Scientist: The target is the [ribosomal protein uS5]-alanine N-acetyltransferase from Pseudomonadota, and the site is a patch of helices and neighbouring loops.

The target sequence is: MNPLFPTHGITTERLTLHAAHPRHAQDLQTHLVQNRAYLQPWEPTRDDDFFELGAITQRLEAMAEKTTSGEALHLLILRDDRIIGSCNFSNIVRGAFEACHLGYALDETAQGQGLMRQALSAAIDYVFAEMKLHRIMANYRPENQRSARLLERLGFEREGHARAYLKINGVWADHVLTSLINPTNGDA

The starting binder, a nanobody, is: EVQLLESGGGEVQPGGSLRLSCAASGFTIRTYGMSWYRQAPGKQREWVSHIFLTGTTEYAESVKGRFTISRDNAKNTLYLQMSSLRAEDTAVYYCARARYGDINIADVWGQGTLVTVKP

In silico complex, binder last:
């Protein structure tokens, strides 16, 4: 069945990744509030109640349920016991598809230090080696050169261009489509 | 069965270089994260370096800038290139197959290869 994500998280050189859980609600609130202005250009518009502790707790409960059921893998990225970002593998579909979508976000102050590359490398290893998924798709706005470079360094390959893919900050934004294929053929 | 076999250890002078190899059998090295660890006499085993499926590499602070982890997928072999070696690098070096993408958890270990850096 779906493997259980390690209770103590997974550790990299500088980071720990934890499955999202309601116990993180206050720390996640702090992270989201502190980074609201920085992240707003890249995300759908959020109203004030999105940042309320109760709403955050309910979202974390839903994320934990989906992670346990294998519908998603929702991870928080921690440095020195503080949440600095997230990575989320969503729309996990098994059978003939065996694929998912990857989204991620990192604090403004944590940018430019290779931290997201490290976090995503660990998460991708887990998704491929432990969850046995075949394909990860990651899409980014064409002007987001930081994401373009990051995904290329992780081995993602461009597959296309999606017109008016997501409504961000009031505008339907195009996205570049990329994917990463599990290097195992499953038979080895 | 699944096995890891290290080689390339030996004696070296301070400032010298060595390349360790770890031949994998029973699985494809490209499909897992791989690590090097070391254990000095009387010390606990410590993590040295890791390479993810993505090719991203990580190093313990004590070896950063001096050691390079790499792999040759065609030969199913992991390497650790060591340079600017110091007496404190003397240890048995182990390669390991990581679990969960975690640098502290491994499910397959090699037998180890001894590296001695003369004082």
């Amino acid at each position: 069945m779906n493997p259980l994500f390690p209770t103590h998280g997974i550790t990299t050189e500088r980071l720990t990744l934890h499955a999202a859980h309601p116990r993180h609600a206050q720390d996640l609130q702090t992270h989201l509030v502190q980074n609201r202005a920085y992240l707003q250009p890249w995300e759908p518009t959020r109203d004030d109640d999105f940042f309320e502790l109760g709403a955050i707790t309910q979202r974390l409960e839903a994320m934990a349920e989906k992670t346990t059921s294998g519908e998603a893998l929702h991870l928080l990225i921690l440095r020195d016991d503080r949440i600095i970002g997230s990575c989320n593998f969503s729309n996990i579909v098994r059978g003939a598809f065996e694929a998912c979508h990857l989204g991620y976000a990192l604090d403004e102050t944590a940018q430019g230090q290779g931290l997201m590359r490290q976090a995503l490398s660990a998460a991708i290893d887990y998704v491929f080696a432990e969850m046995k998924l075949h394909r990860i798709m990651a899409n980014y706005r064409p002007e987001n050169q930081r994401s373009a470079r990051l995904l290329e360094r992780l081995g993602f390959e461009r597959e296309g261009h999606a017109r008016a893919y997501l409504k961000i900050n009031g505008v339907w934004a195009d996205h570049v489509l990329t994917s990463l294929i599990n290097p195992t053929n499953g038979d080895a | 069965e699944v096995q890891l076999l290290e080689s390339g250890g030996g004696e070296v002078q301070p400032g010298g270089s060595l390349r360790l190899s770890c031949a994998a059998s029973g699985f494809t090295i490209r499909t897992y994260g791989m690590s090097w660890y070391r254990q000095a006499p009387g010390k606990q085993r410590e993590w040295v370096s890791h390479i993810f499926l993505t090719g991203t590499t990580e190093y313990a602070e004590s070896v950063k800038g001096r050691f390079t982890i790499s792999r040759d997928n065609a030969k199913n072999t992991l390497y650790l290139q060591m340079s600017s070696l110091r007496a404190e690098d003397t240890a048995v070096y182990y390669c390991a197959r990581a679990r969960y993408g975690d640098i502290n958890i491994a499910d397959v270990w090699g037998q180890g290869t001894l590296v001695t850096v003369k004082p």

Colleague: Residues are numbered sequentially along each chain, with no antibody scheme. All the structures and binding outcomes are computational estimates, and none has been measured.

Scientist: Is binding better after changing the binder's glycine 33 to glutamate, in CDR1?

Colleague: No, it's predicted to be far worse, so the start remains our working design, the one each step builds on. Gly33 grazes the target's Asp125, while the variant has no reliable pose. A larger, negative side chain may crowd and repel that aspartate.

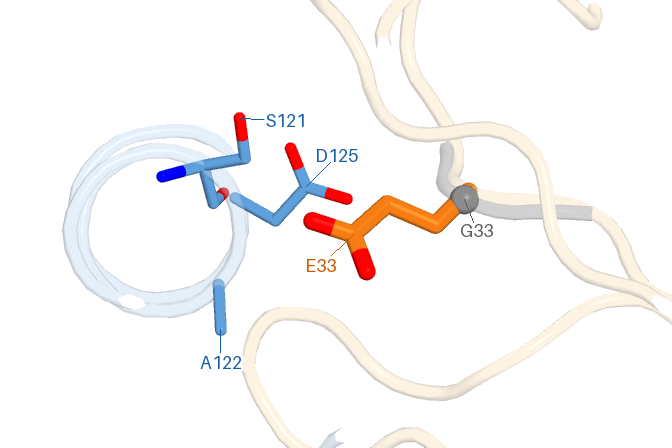
Glycine 33 to glutamate, overlaid on the earlier pose, with the old residue gray, the new one orange, and target Ser121, Ala122 and Asp125 blue. The close-ups each come from a single predicted structure, whose polar contacts are dashed; the description keeps to bonds found in a majority of the models.

Scientist: Where does threonine 56 to tyrosine, in CDR2, land relative to the working design?

Colleague: Above it in predicted binding, so it is kept. Thr56 touches and hydrogen-bonds to the target's Arg117 and Ser121. Tyrosine gives up those bonds but still lies against both residues, adding packing and a hydrogen bond with target Gln118. Covering more of the helix probably helps, even though binder Glu61 now sits near the like-charged target Glu13.

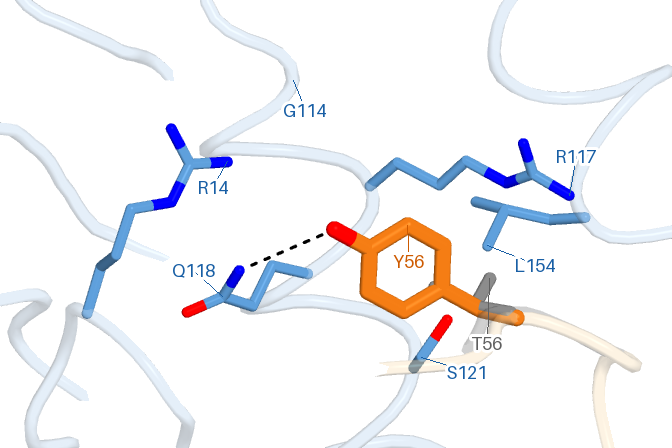
Threonine 56 to tyrosine, with target Arg117, Gln118 and Ser121.

Scientist: How does arginine 30 to valine, in CDR1, change affinity?

Colleague: It leaves predicted affinity about the same, and Arg30 stays. Both side chains rest on the target's Pro183, so that contact doesn't seem to need a charge.

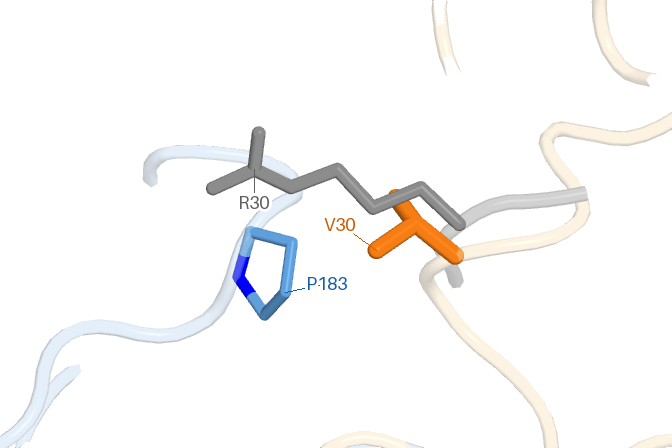
Arginine 30 to valine, with target Pro183.

Scientist: Does combining arginine 30 to tyrosine and threonine 31 to arginine in CDR1 with phenylalanine 52 to isoleucine in CDR2 weaken or strengthen binding?

Colleague: It greatly weakens predicted binding, and all three are dropped. Arg30 and Thr31 contact the target's Pro183 and Thr184 respectively, and Phe52 covers its Ser121, Ala122 and Asp125. The variant can't be placed with confidence, and no single substitution can take the blame.

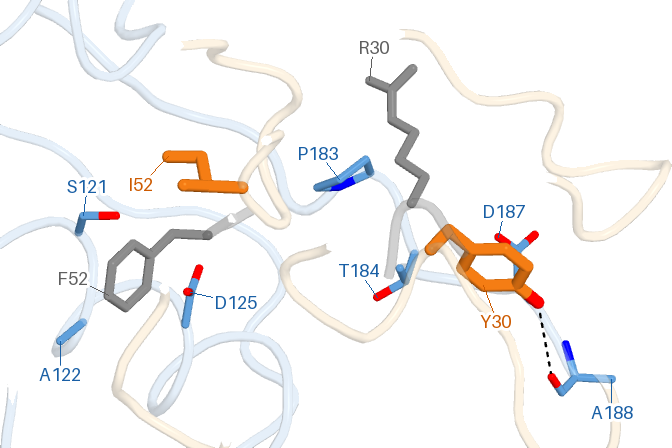
Phenylalanine 52 to isoleucine and arginine 30 to tyrosine, with target Ser121, Ala122, Asp125 and Pro183.

Scientist: Is threonine 54 to serine, in CDR2, better, worse or the same?

Colleague: Worse in the prediction, so Thr54 stays. Threonine hydrogen-bonds to the target's Ser121 and nestles against Ser121, Ile124 and Leu154. Serine keeps the bond but packs only against Leu154. Although binder Arg99 gains packing with target Glu130, that apparently doesn't make up for removing a methyl group from a nonpolar patch.

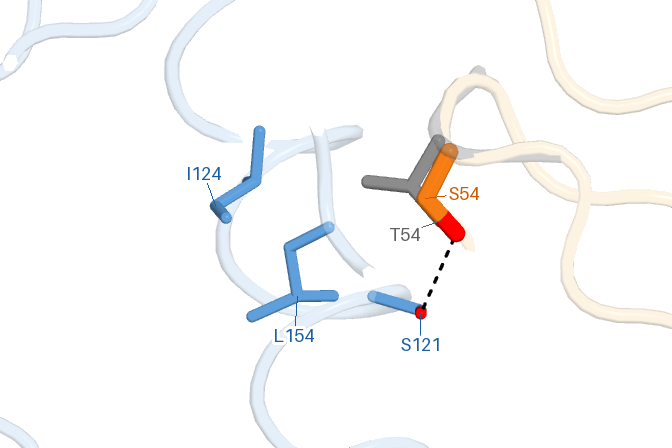
Threonine 54 to serine, with target Ser121, Ile124 and Leu154.

Scientist: Is binding better after phenylalanine 52 to lysine?

Colleague: No, it's computed to be much worse, and the lysine is discarded. It touches the same target residues, Ser121, Ala122 and Asp125, without forming a salt bridge. Meanwhile binder Thr54 loses contact with target Leu154, and binder Glu58 loses its hydrogen bond to target Gln118. A long, charged chain may be hard to accommodate here without disturbing its neighbours.

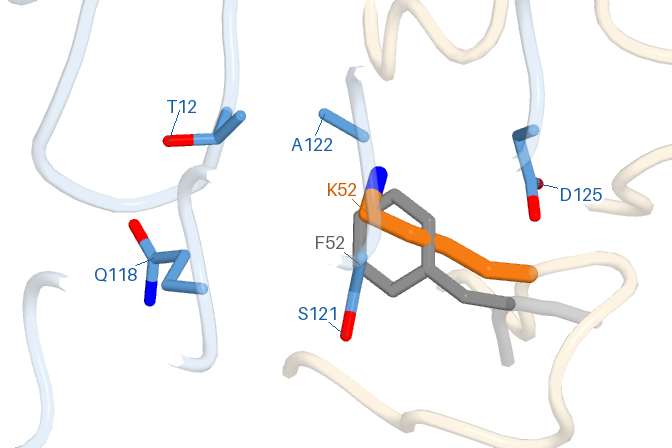
Phenylalanine 52 to lysine, with target Gln118, Ser121, Ala122 and Asp125.

Scientist: Where does a step combining arginine 30 to serine with tyrosine 100 to tryptophan and glycine 101 to arginine, both in CDR3, land?

Colleague: Far below the working design in predicted binding, so none is kept. Ser30 scarcely reaches the target's Pro183. Trp100 keeps target Pro6 and Tyr126 and adds Ile10, but loses tyrosine's packing and backbone hydrogen bond with Glu130. Arg101 bonds to the backbone of target Thr12, where glycine only brushed the surface. Binder Glu58 also lets go of target Gln118, and binder Asp102 of target Ile10. Extra bulk may displace CDR3, but the substitutions can't be separated.

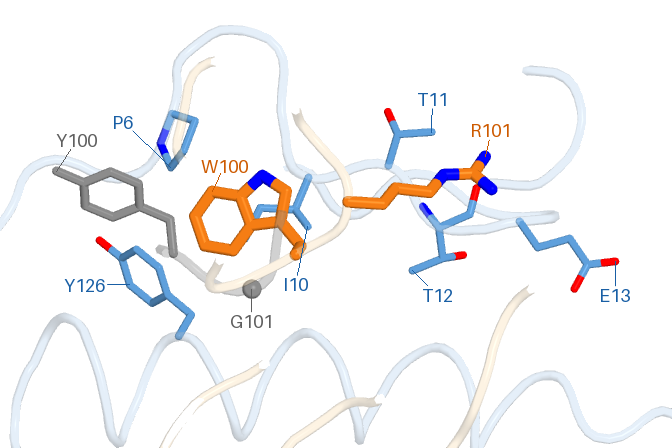
Tyrosine 100 to tryptophan and glycine 101 to arginine, with the old binder overlaid on the new pose beside target Pro6, Ile10, Thr12 and Tyr126.

Scientist: How does tyrosine 32 to aspartate, in CDR1, change affinity?

Colleague: It lowers the expected affinity, so Tyr32 stays. Tyrosine only skims the target's Lys132, and aspartate only skims its Ala129. Such faint contacts don't explain the loss.

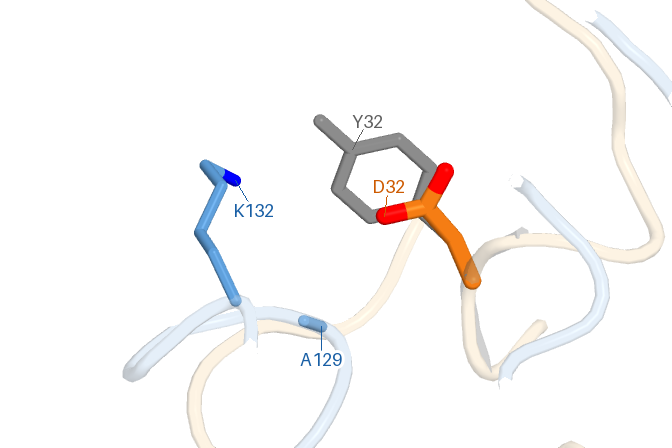
Tyrosine 32 to aspartate, with target Ala129 and Lys132.

Scientist: Take tyrosine 56 to threonine and glutamate 58 to aspartate in CDR2, plus aspartate 102 to asparagine in CDR3. Does that weaken or strengthen binding?

Colleague: It sharply weakens modelled binding, and the working design stands. Thr56 loses the target's Gln118. Asp58 still bonds to Gln118 and sits near the negative charge of target Glu13, but loses its packing with both and its bond to the Glu13 backbone. Asn102 keeps aspartate's contacts. Elsewhere, the binder loses its salt bridge and hydrogen bond with target Glu130 and its packing against Phe128. Undoing the favourable Tyr56 probably contributes, though each substitution's share is unknown.

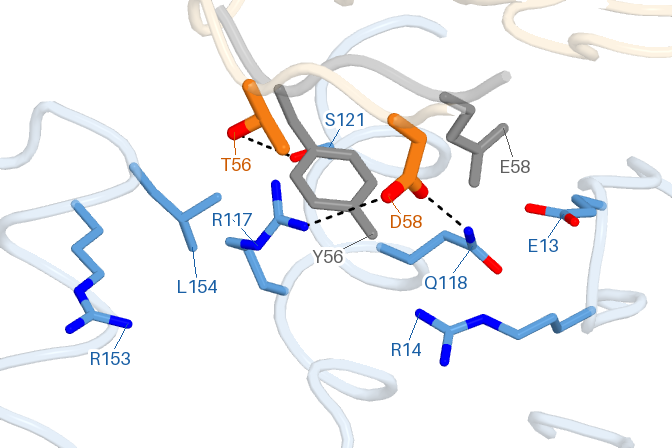
Tyrosine 56 to threonine and glutamate 58 to aspartate, with target Glu13, Arg117, Gln118 and Ser121.

Scientist: Is aspartate 102 to tyrosine better, worse or the same?

Colleague: Far worse by prediction, so Asp102 remains. Aspartate lies against the target's Ile10 and Thr11 and bonds to the Thr11 backbone. Tyrosine contacts target Pro6, Gly9 and Ile10, bonding to the Gly9 backbone instead, and binder Ile103 loses its own backbone bond to Thr11. The ring seems to pull the two loops out of alignment.

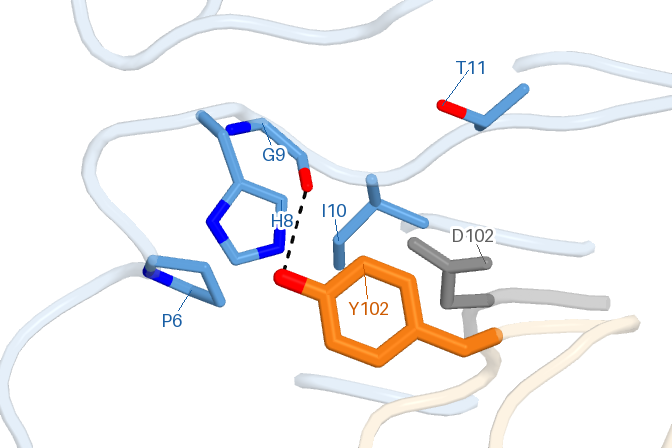
Aspartate 102 to tyrosine, with target Pro6, Gly9, Ile10 and Thr11.

Scientist: Is binding better after leucine 53 to arginine, in CDR2?

Colleague: No, it's predicted to be far worse, and leucine stays. Leu53 sits against the target's Asp125 and Phe128, with its backbone hydrogen-bonded to Asp125. Arginine keeps the packing and bonds to target Asn182, but the Asp125 bond disappears, as does the one from binder Tyr100 to target Glu130. A compact nonpolar side chain probably fits better beside Phe128.

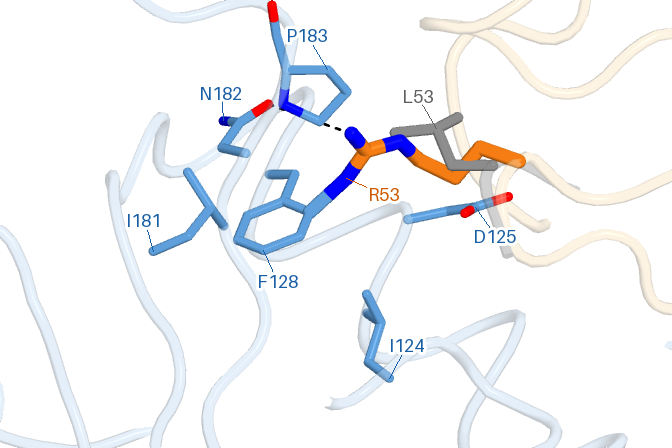
Leucine 53 to arginine, with target Asp125, Phe128 and Asn182.

Scientist: And where does leucine 53 to asparagine land?

Colleague: Far below the working design in computed binding, so it is dropped. No dependable pose emerges to compare with leucine's hold on target Asp125 and Phe128. Asparagine is similar in size but polar, which suggests that leucine's nonpolar character matters.

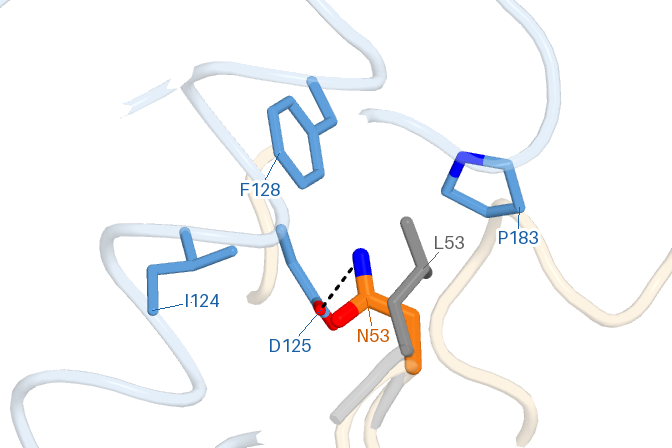
Leucine 53 to asparagine, with target Ile124, Asp125, Phe128 and Pro183.

Scientist: How does arginine 99 to leucine, in CDR3, change affinity?

Colleague: Predicted affinity falls steeply, so Arg99 is retained. Arginine forms a salt bridge with the target's Glu130, which the shorter, uncharged leucine hardly reaches. Losing that charge pair is the likely cause.

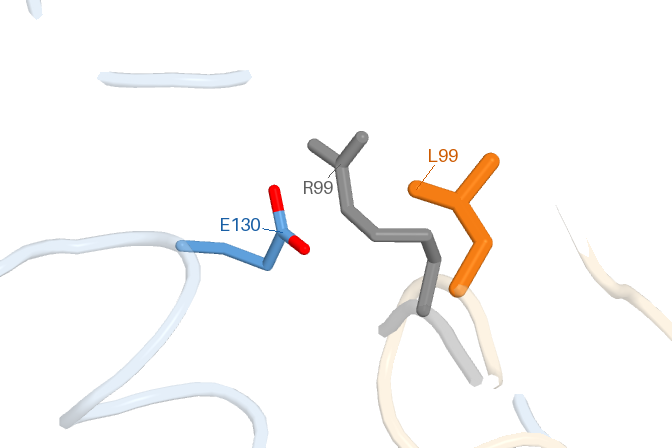
Arginine 99 to leucine, with target Glu130.

Scientist: Do leucine 53 to proline, threonine 54 to isoleucine and glycine 101 to threonine together weaken or strengthen binding?

Colleague: They weaken it greatly in the prediction, and none is carried forward. There is no trustworthy pose. Proline lacks the backbone NH that could bond to target Asp125, isoleucine lacks a hydroxyl for target Ser121, and threonine adds bulk where Gly101 brushes the target. Any of these could contribute.

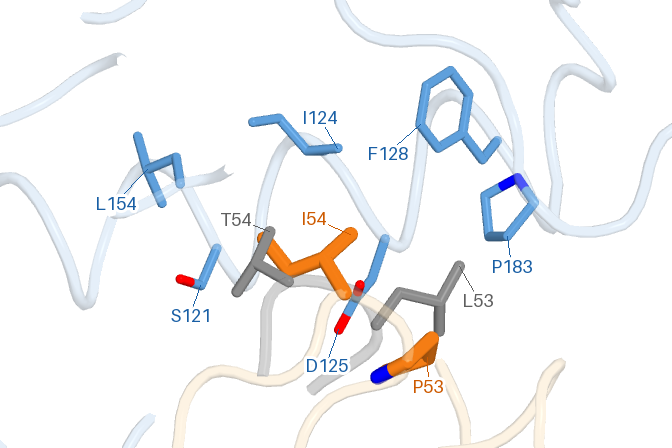
Threonine 54 to isoleucine and leucine 53 to proline, with target Ser121, Ile124, Asp125 and Phe128.

Scientist: Is isoleucine 103 to tyrosine, in CDR3, better, worse or the same?

Colleague: Much worse as modelled, so Ile103 stays. Isoleucine leans on the target's Thr12 and pairs backbone to backbone with its Thr11. Tyrosine keeps Thr12 and adds packing and a hydrogen bond at target Glu13, but loses that pairing. As at position 102, new contacts don't appear to compensate for the Thr11 bond.

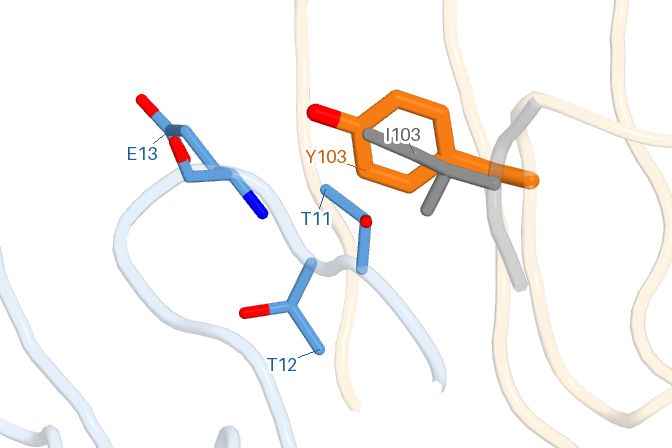
Isoleucine 103 to tyrosine, with target Thr11, Thr12 and Glu13.

Scientist: Is binding better after phenylalanine 52 to asparagine, glutamate 58 to serine and tyrosine 59 to phenylalanine, all in CDR2?

Colleague: Yes, it's predicted to be better, and all three join the working design. Asn52 gives up the target's Ala122 but keeps Ser121 and Asp125, gaining a hydrogen bond to Asp125. Ser58 still touches target Glu13, though it loses glutamate's bond to that backbone and its contacts with Gln118. Position 59 hardly meets Glu13 either way. With Glu58 replaced and binder Glu61 no longer close, Glu13 faces less negative charge. That relief and the new bond are plausible reasons, but this step isolates neither.

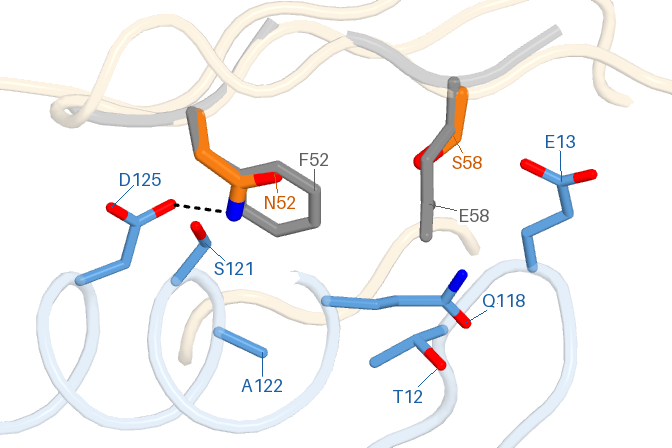
Phenylalanine 52 to asparagine and glutamate 58 to serine, with target Glu13, Gln118, Ser121 and Asp125.

Scientist: Which design is best overall?

Colleague: The one carrying threonine 56 to tyrosine, phenylalanine 52 to asparagine, glutamate 58 to serine and tyrosine 59 to phenylalanine. It is predicted to bind far better than the start, with a confidently modelled interface.

Its sequence is: EVQLLESGGGEVQPGGSLRLSCAASGFTIRTYGMSWYRQAPGKQREWVSHINLTGYTSFAESVKGRFTISRDNAKNTLYLQMSSLRAEDTAVYYCARARYGDINIADVWGQGTLVTVKP

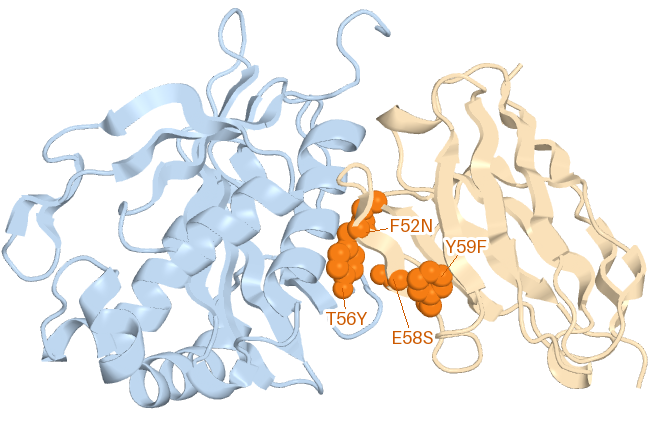
The final complex, with the target pale blue, the binder pale orange and the side chains that differ from the start as orange spheres.

Scientist: So what does this target want from a binder?

Colleague: In CDR2, the predictions favor a close fit along the target helix. That means nonpolar Leu53 against target Phe128 with its backbone bonded to Asp125, Thr54 offering a hydroxyl to target Ser121 and a methyl for packing, and Tyr56 spanning target Arg117, Gln118 and Ser121. As a set with Phe59, they also favor a hydrogen-bonding Asn52 and a small, neutral Ser58. The latter sits by target Glu13, which the binder's framework meets through Trp47 packing and a Lys64 salt bridge.

In CDR3, they favor a positive Arg99 for target Glu130, Tyr100 against target Pro6, Tyr126 and Glu130, and Asp102 and Ile103 holding the backbone of target Thr11.

Binder position 30 tolerates valine. The predictions argue against acidic residues at 32 and 33, lysine at 52, polar or charged replacements at 53, and large rings at 102 or 103 that gain contacts at the cost of the backbone pairing.